# Mutating a nanobody against an archaeal ArsR-type protein

A helical phenylalanine marks this binding site, lying between the acidic side chains of its own helix and a lysine- and arginine-rich stretch of strands and loop. The target is an archaeal HTH arsR-type domain-containing protein, possibly a single domain of it, and the binder is a nanobody. All structures are predictions, and every outcome is computed from their interfaces rather than measured.

Target sequence: MAIIGSAKKELLEAIGREPSHGYELSERVGISKSSVYDHLGDLFESDLVKFKKRGRRKVYELTDKGEKLLEALE

Starting nanobody: QVQLVESGGGLVQAGGSLRLSCAASGRTSYVYLRGWFRQAPGKEREFVAAIKKITGSTYYADSVKGRFTISRDNAKNTVYLQMNSLKPEDTAVYYCAAIDLSAGLSPGDDLFDYWGQGTQVTVSS

Computed backbone of the complex, before any changes:
């Protein structure tokens, strides 16, 4: 079911507030780790998120496109 | 825990063509980008091409644009590199590589998490 507050929108909002590791996003958004990575895959495919490595972790952050999309949804 | 195995390398004359394959096995659910790098003797490893899993968006180094085509067959979990109009400068060991969005690696690694063992391509003049 697609709702305005979908998991993908919640992930974009969470990442926009603070770049985060995947497991942190699972806790912050309240969905399973597997669901987080399914959604991050879709967001990555659409060029809405990117990552950099910090230590042994991928830290996800919004691309310029992702930031513009989030602004449009507000 | 992904294994990547290249095949299809060999000796070919300049102007010829060759197709490389990279089969992936293991936990590939979150592998969203696959690509090819190459390394000639005495040179640094360089990016060649990459492809996204779902959209199929492709990326190429300037030196191979118009000559090489990357593609994928998701059902076979395999990525291909079609190399046309080959030049002696294309002689190198070709490595396939993959990005797993769920993987964490040591700080010194490139963005790619998994690497194959490589396949030799030799282009004779």
């Amino acid at each position: 079911m697609a709702i305005i507050g979908s998991a993908k929108k919640e992930l974009l909002e969470a990442i926009g507030r603070e770049p985060s590791h995947g497991y942190e996003l699972s806790e912050r958004v309240g969905i399973s780790k597997s669901s987080v990575y399914d959604h991050l895959g879709d967001l990555f495919e659409s060029d809405l998120v990117k990552f950099k490595k910090r230590g042994r972790r991928k830290v996800y952050e919004l691309t310029d496109k992702g930031e513009k999309l989030l602004e449009a949804l507000e | 825990q992904v294994q990547l195995v290249e095949s299809g390398g060999g000796l070919v004359q300049a102007g010829g063509s060759l197709r490389l394959s990279c089969a992936a096995s293991g936990r590939t659910s979150y592998v969203y980008l696959r690509g090819w790098f190459r390394q000639a003797p005495g040179k640094e490893r360089e990016f060649v091409a990459a492809i996204k899993k779902i959209t199929g968006s492709t990326y190429y180094a300037d030196s191979v644009k118009g000559r090489f085509t990357i593609s994928r067959d998701n059902a076979k979990n395999t990525v291909y590199l079609q190399m046309n109009s080959l030049k002696p400068e294309d002689t190198a060991v070709y490595y396939c590589a993959a990005i797993d969005l769920s993987a964490g690696l040591s700080p010194g690694d490139d963005l790619f998490d998994y690497w194959g063992q490589g396949t030799q391509v030799t282009v004779s003049s």

Numbering is sequential along each chain, with no antibody scheme. Residues belong to the binder unless marked as the target's.

At the start, CDR1 lies along the target helix, with Y32 and L33 against that phenylalanine, target F44. CDR2 gathers around target E45, while CDR3 reaches target F51, K53, K58 and Y60 in the strands. Each trial mutates the reference, meaning the best design so far.

## Trial 1: L101->E, A103->E, P107->S

Following these CDR3 mutations, the complex is predicted to be far less stable. In the reference, L101 rests against target F44 and F51, the A103 backbone hydrogen-bonds to target K58, and P107 makes no consistent contact. The variant cannot be placed reliably. Burying a charge between aromatic rings is a plausible cause, though not isolated here.

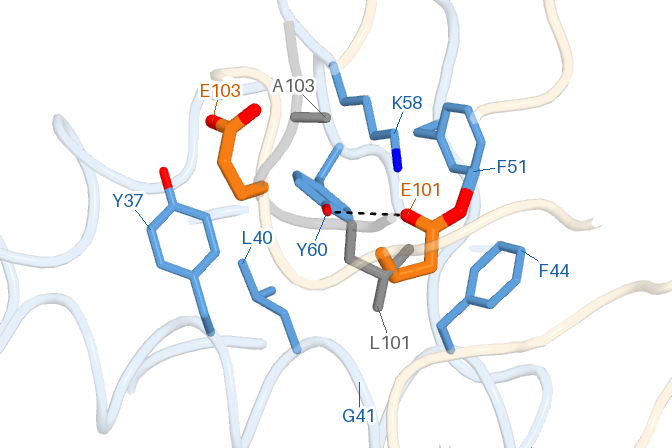
L101->E and A103->E near target F44, F51 and K58, with old side chains gray, new ones orange and target residues blue. Here and below, any dashes link polar atoms that lie close in one sampled model; the discussion ignores those that don't recur across predictions.

## Trial 2: Y32->L, K53->Y, S102->E

Bearing these substitutions, the binder is predicted to bind less strongly. Y32 covers target G41, F44 and E45, whereas leucine reaches only the glycine. Y53 merely grazes target E45, losing a backbone hydrogen bond, and E102 stays against target Y37. Y30 gains a hydrogen bond to target D38, but L105 loses its bond to target R56. Thinner coverage of the helix may contribute.

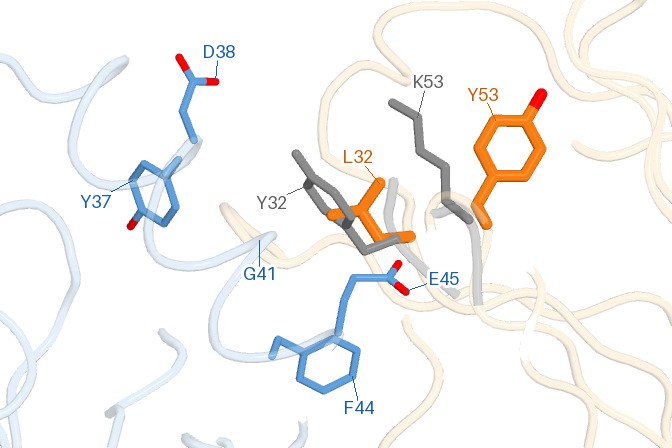
Y32->L and K53->Y beside target G41, F44 and E45.

## Trial 3: K52->F, K53->S, D110->N

These mutations leave the modelled hold on the target far looser. K52 normally forms a salt bridge with target D47 and a hydrogen bond to the backbone of target F44, and phenylalanine can do neither. The other mutated residues bind through their backbones. That makes K52->F the natural suspect, but the variant has no dependable pose to inspect.

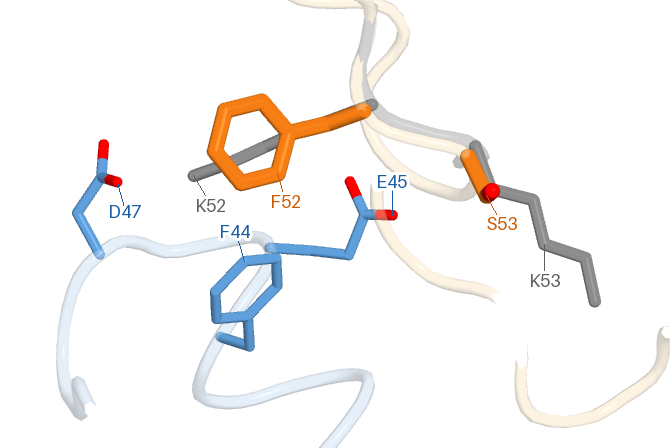
K52->F and K53->S, laid onto the earlier design's pose, near target F44, E45 and D47.

## Trial 4: T55->A, L101->M

This variant is predicted to bind less tightly than the reference. A55 keeps the backbone bond to target E45 but gives up threonine's side-chain hydrogen bond and packing. M101 retains leucine's contacts and adds packing against target L40 and Y60, while Y30 loses its packing on target D38. The wider reach of methionine apparently fails to offset the losses.

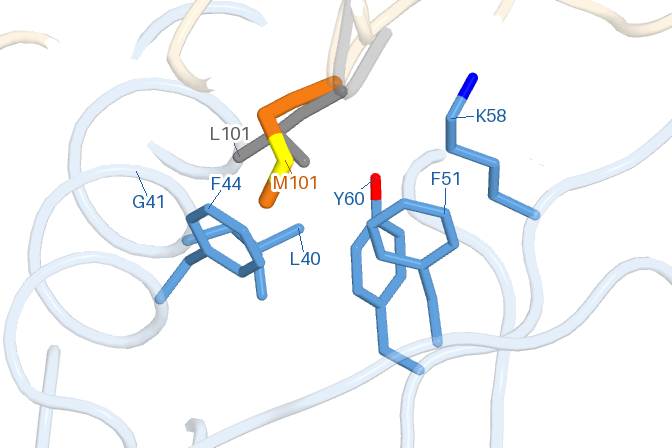
L101->M among target L40, F44, F51 and Y60.

## Trial 5: L105->A

When L105->A is introduced into CDR3, predicted binding improves. Leucine offers only a backbone-to-backbone hydrogen bond with target R56. Alanine keeps it and settles against target K53, R56 and R57. The backbones of G104 and S106 gain bonds to target K58 and K53 respectively, and L111 now touches target K53. The smaller side chain probably lets the loop lie closer to the strands. This variant becomes the reference.

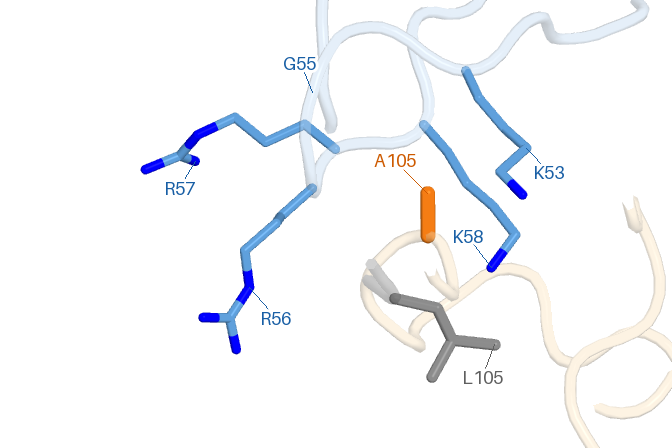
L105->A beside target K53, R56 and R57.

## Trial 6: Y30->E, Y32->F, S102->N

Following these mutations, the modelled complex is far less stable. Y30 lies against target Y37 and D38 and bonds to the backbone of target S34. Glutamate loses all this and brings a negative charge close to target D38. Since F32 and N102 preserve their predecessors' contacts, repulsion and lost packing at position 30 are the likeliest explanation.

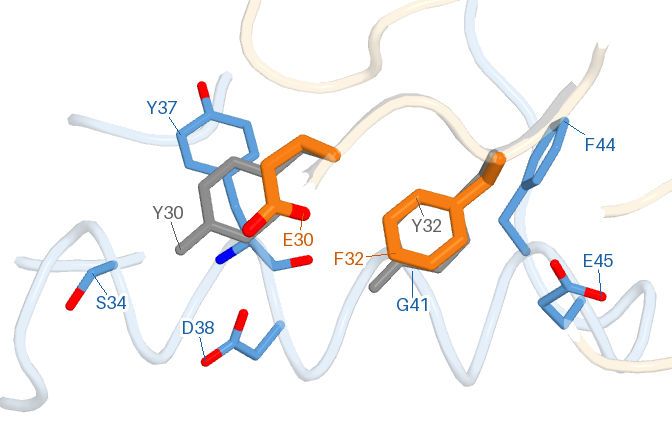
Y30->E and Y32->F along target S34, Y37, D38 and F44.

## Trial 7: Y32->R, D100->I

With this pair of substitutions, the binder is expected to bind far less strongly. The mutations touch both sides of the interface, as Y32 covers the target helix and the D100 backbone bonds to target K58. No convincing pose emerges, so their effects cannot be separated.

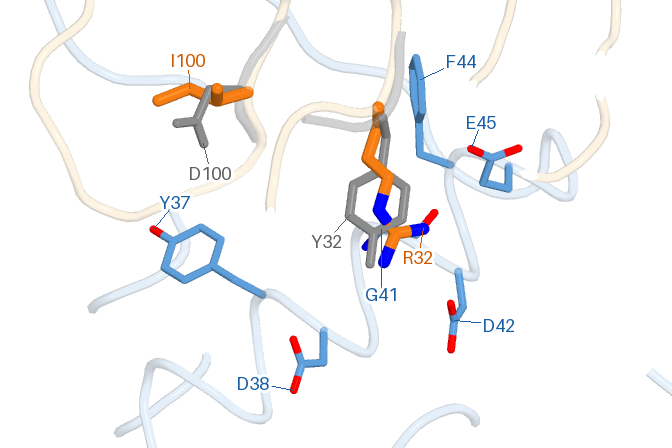
Y32->R and D100->I, with target G41, D42, F44 and E45.

## Trial 8: D100->L

D100->L alone leaves the predicted hold far looser, with no reliable placement. The contacts do not explain this, because leucine could also offer a backbone bond to target K58. Aspartate may help shape CDR3 or complement the nearby positive charge. Its loss could also account for trial 7.

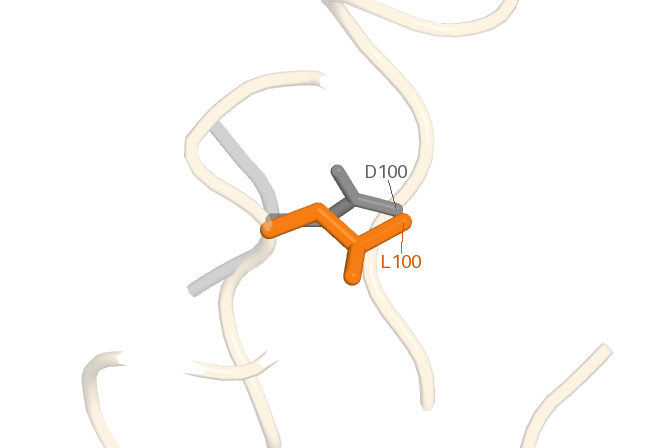
D100->L, with no target residue close enough to be drawn.

## Trial 9: I99->L, L101->P, S102->G

This variant is computed to bind far less tightly than the reference, and its pose is uncertain. The original residues all meet aromatic rings: I99 touches target F51, L101 target F44, F51 and Y60, and S102 target Y37. Proline restricts the backbone and removes its amide hydrogen, while glycine adds flexibility, so the segment may lose its shape.

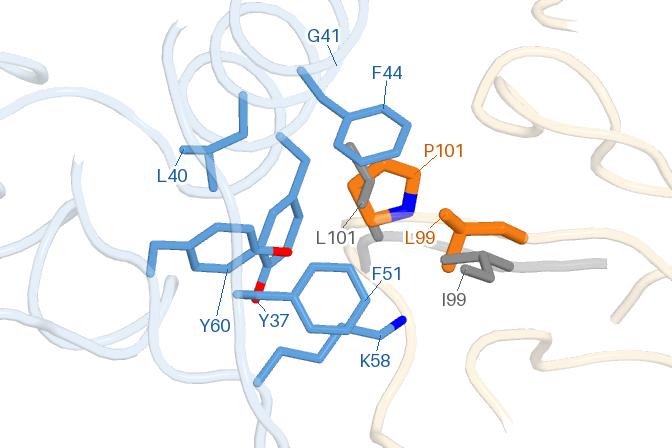
I99->L and L101->P near target F44, F51 and Y60.

## Trial 10: Y32->K, G104->I, G108->A

When these mutations enter the reference, predicted binding declines. K32 still meets target G41 and F44 but loses target E45 and forms no salt bridge. I104 trades a backbone bond to target K58 for packing against target R56, while A108 keeps its bond to target K53. The losses seem to outweigh a new hydrogen bond from Y30 to target D38.

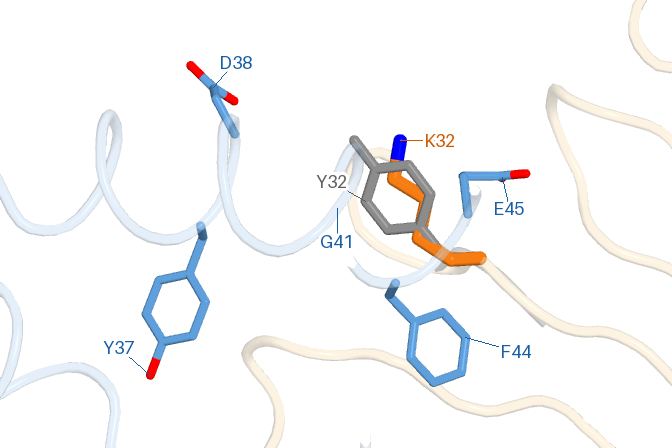
Y32->K facing target G41, F44 and E45.

## Trial 11: S102->D, D110->F

Following these CDR3 mutations, the computed complex is less stable. D102 still touches target Y37, and F110 retains the backbone bond to target K53. The visible loss is elsewhere, where Y30 stops packing against target D38, so the local contacts leave the decline unexplained.

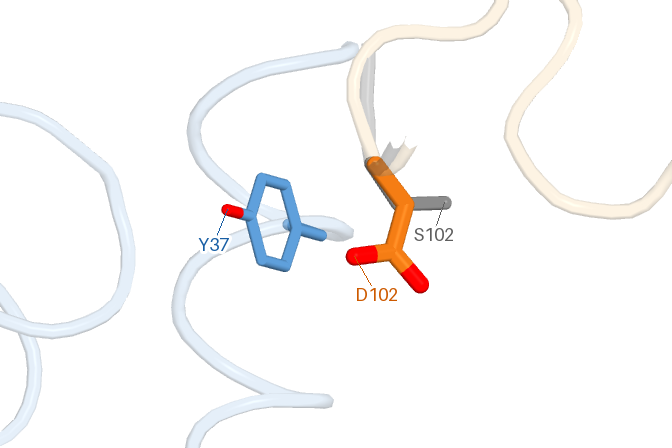
S102->D beside target Y37.

## Trial 12: A105->I

Bearing A105->I, the binder is predicted to bind less strongly. Isoleucine keeps alanine's contacts and adds target K58, but L111 comes away from target F51. With both leucine and isoleucine faring worse than alanine, bulk here appears to disturb the seating of CDR3, even when the residue itself touches more.

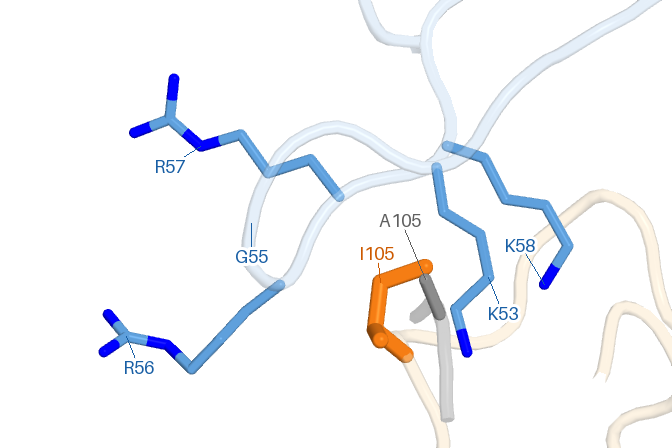
A105->I against target K53, R56, R57 and K58.

## Trial 13: Y30->W, L101->Y

These mutations leave the modelled hold tighter than that of the reference. W30 gives up tyrosine's bond to the backbone of target S34, instead lying against target S34 and Y37 and hydrogen-bonding to target D38. An indole suits this spot, pairing a broad ring with a donor for the acid. Y101 keeps leucine's partners, while Y32 gains a bond to the backbone of target Y37 and leaves target E45. Neither mutation is isolated, and both are carried forward.

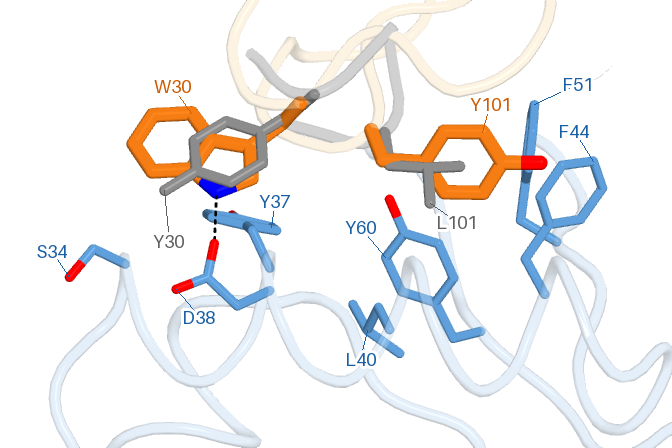
Y30->W and L101->Y with target Y37, D38, F44, F51 and Y60.

## Trial 14: K52->G, Y59->F, S106->N

This variant is predicted to bind far less tightly than the reference and finds no trustworthy pose. Glycine removes the side chain that links K52 to target F44, E45 and D47. Y59 only brushes target D47, and S106 binds target K53 through its backbone, so suspicion again falls on position 52.

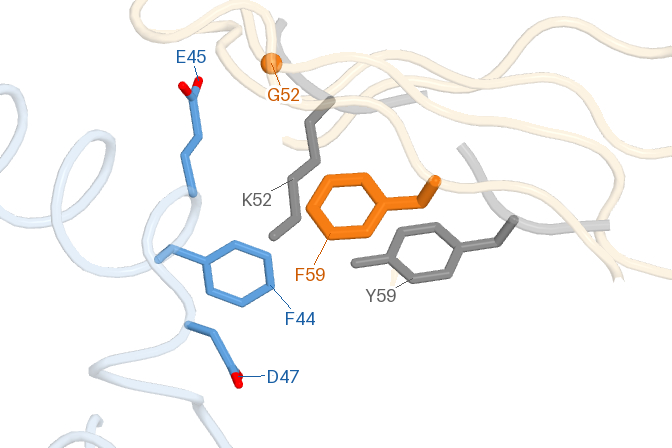
K52->G and Y59->F near target F44, E45 and D47.

## Trial 15: K52->F, A103->Q, S106->D

When these mutations are introduced, computed binding declines sharply, and the pose is unresolved. Phenylalanine removes the positive charge beside target D47. A103 and S106 make backbone bonds to target K58 and K53 respectively, and larger side chains could also unsettle that close fit.

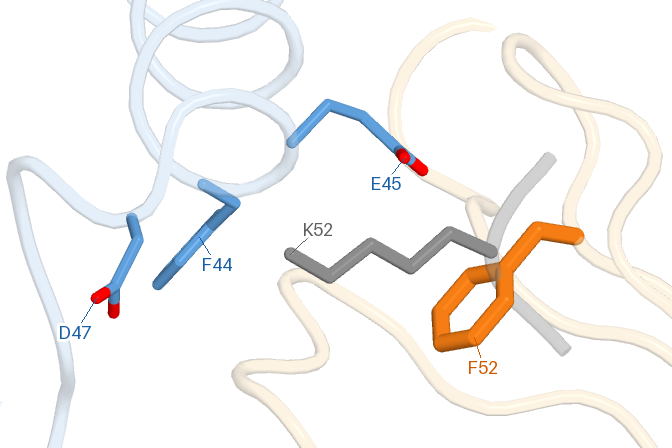
K52->F beside target F44, E45 and D47.

## Trial 16: Y32->R, K52->W, S102->T

Following these mutations, the complex is predicted to be far less stable. In the reference, Y32 and K52 both touch target F44, and S102 meets target Y37. The new contacts cannot be modelled with confidence. Every variant lacking K52 has fared this way, which suggests that the lysine matters, although it is never changed alone.

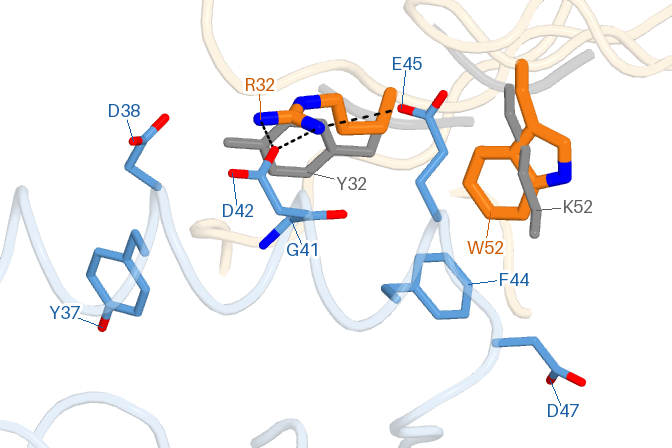
Y32->R and K52->W around target D42, F44, E45 and D47.

## Trial 17: Y32->R, Y101->L, L111->E

Carrying these substitutions, the binder is predicted to bind more strongly. R32 keeps tyrosine's packing against target G41 and F44 and adds salt bridges to target D42 and E45. It bonds to the backbone of target D38 and G41 in place of target Y37. The restored L101 has the same partners as Y101, and E111 stays against target F51 but leaves target K53.

Arginine's fit to the acidic helix plausibly drives the gain, though the other mutations may contribute. Unlike trials 7 and 16, this one pairs R32 with both D100 and K52, which may explain the different outcome. All three mutations enter the reference.

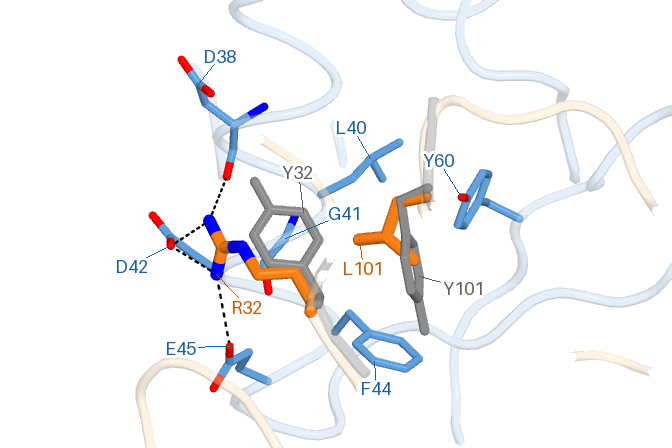
Y32->R and Y101->L with target D38, D42, F44, E45 and Y60.

## Trial 18: I54->R, S106->Q

These mutations leave the predicted hold about as it was. R54 gains a salt bridge to target D42 and keeps its backbone bond to target E45, but lacks isoleucine's packing. Nearby, K52 and K53 lose their hydrogen bonds to target F44 and E45 respectively. Q106 preserves the backbone bond to target K53. Gains and losses appear to cancel, and the reference is unchanged.

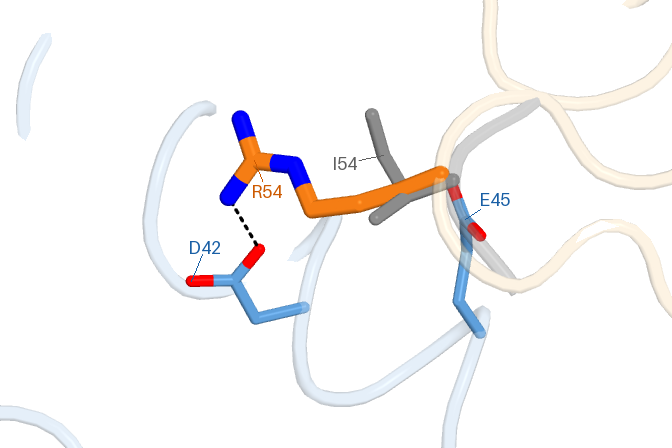
I54->R beside target D42 and E45.

## The final design: Y30->W, Y32->R, L105->A, L111->E

The best design is that of trial 17. Its interface is modelled with confidence, and it is predicted to bind far better than the starting nanobody.

Final sequence: QVQLVESGGGLVQAGGSLRLSCAASGRTSWVRLRGWFRQAPGKEREFVAAIKKITGSTYYADSVKGRFTISRDNAKNTVYLQMNSLKPEDTAVYYCAAIDLSAGASPGDDEFDYWGQGTQVTVSS

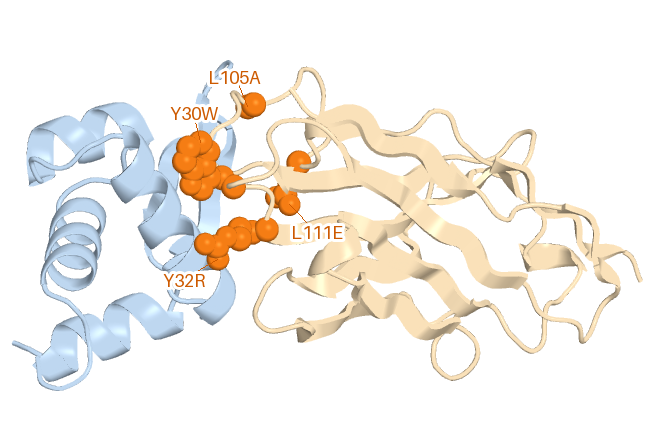
The final complex, with the target pale blue, the binder pale orange and side chains that differ from the start as orange spheres.

## What this target wants from a binder

Along the acidic helix, the predictions favor packing combined with hydrogen-bond donors and positive charge. That means tryptophan at position 30 against target Y37 and D38, and arginine at 32 reaching target D42 and E45, although both arrive alongside other mutations. They also favor keeping K52 beside target F44, and the T55 hydroxyl and CDR2 backbone around target E45.

In the middle, target F44, F51 and Y60 form an aromatic patch that suits hydrophobic partners, with isoleucine at 99 and leucine or tyrosine at 101. Across the basic strands and loop, CDR3 binds largely through its backbone, supported by a salt bridge from D113 to target K58. The single mutations give the clearest guidance here, favoring a small alanine at 105 and the retention of aspartate at 100.

The predictions disfavor bulky aliphatic residues at 100 and 105. With less certainty, because the mutations come in groups, they also disfavor an acid at 30, glutamate or proline at 101, bulk at 104, and the loss of K52.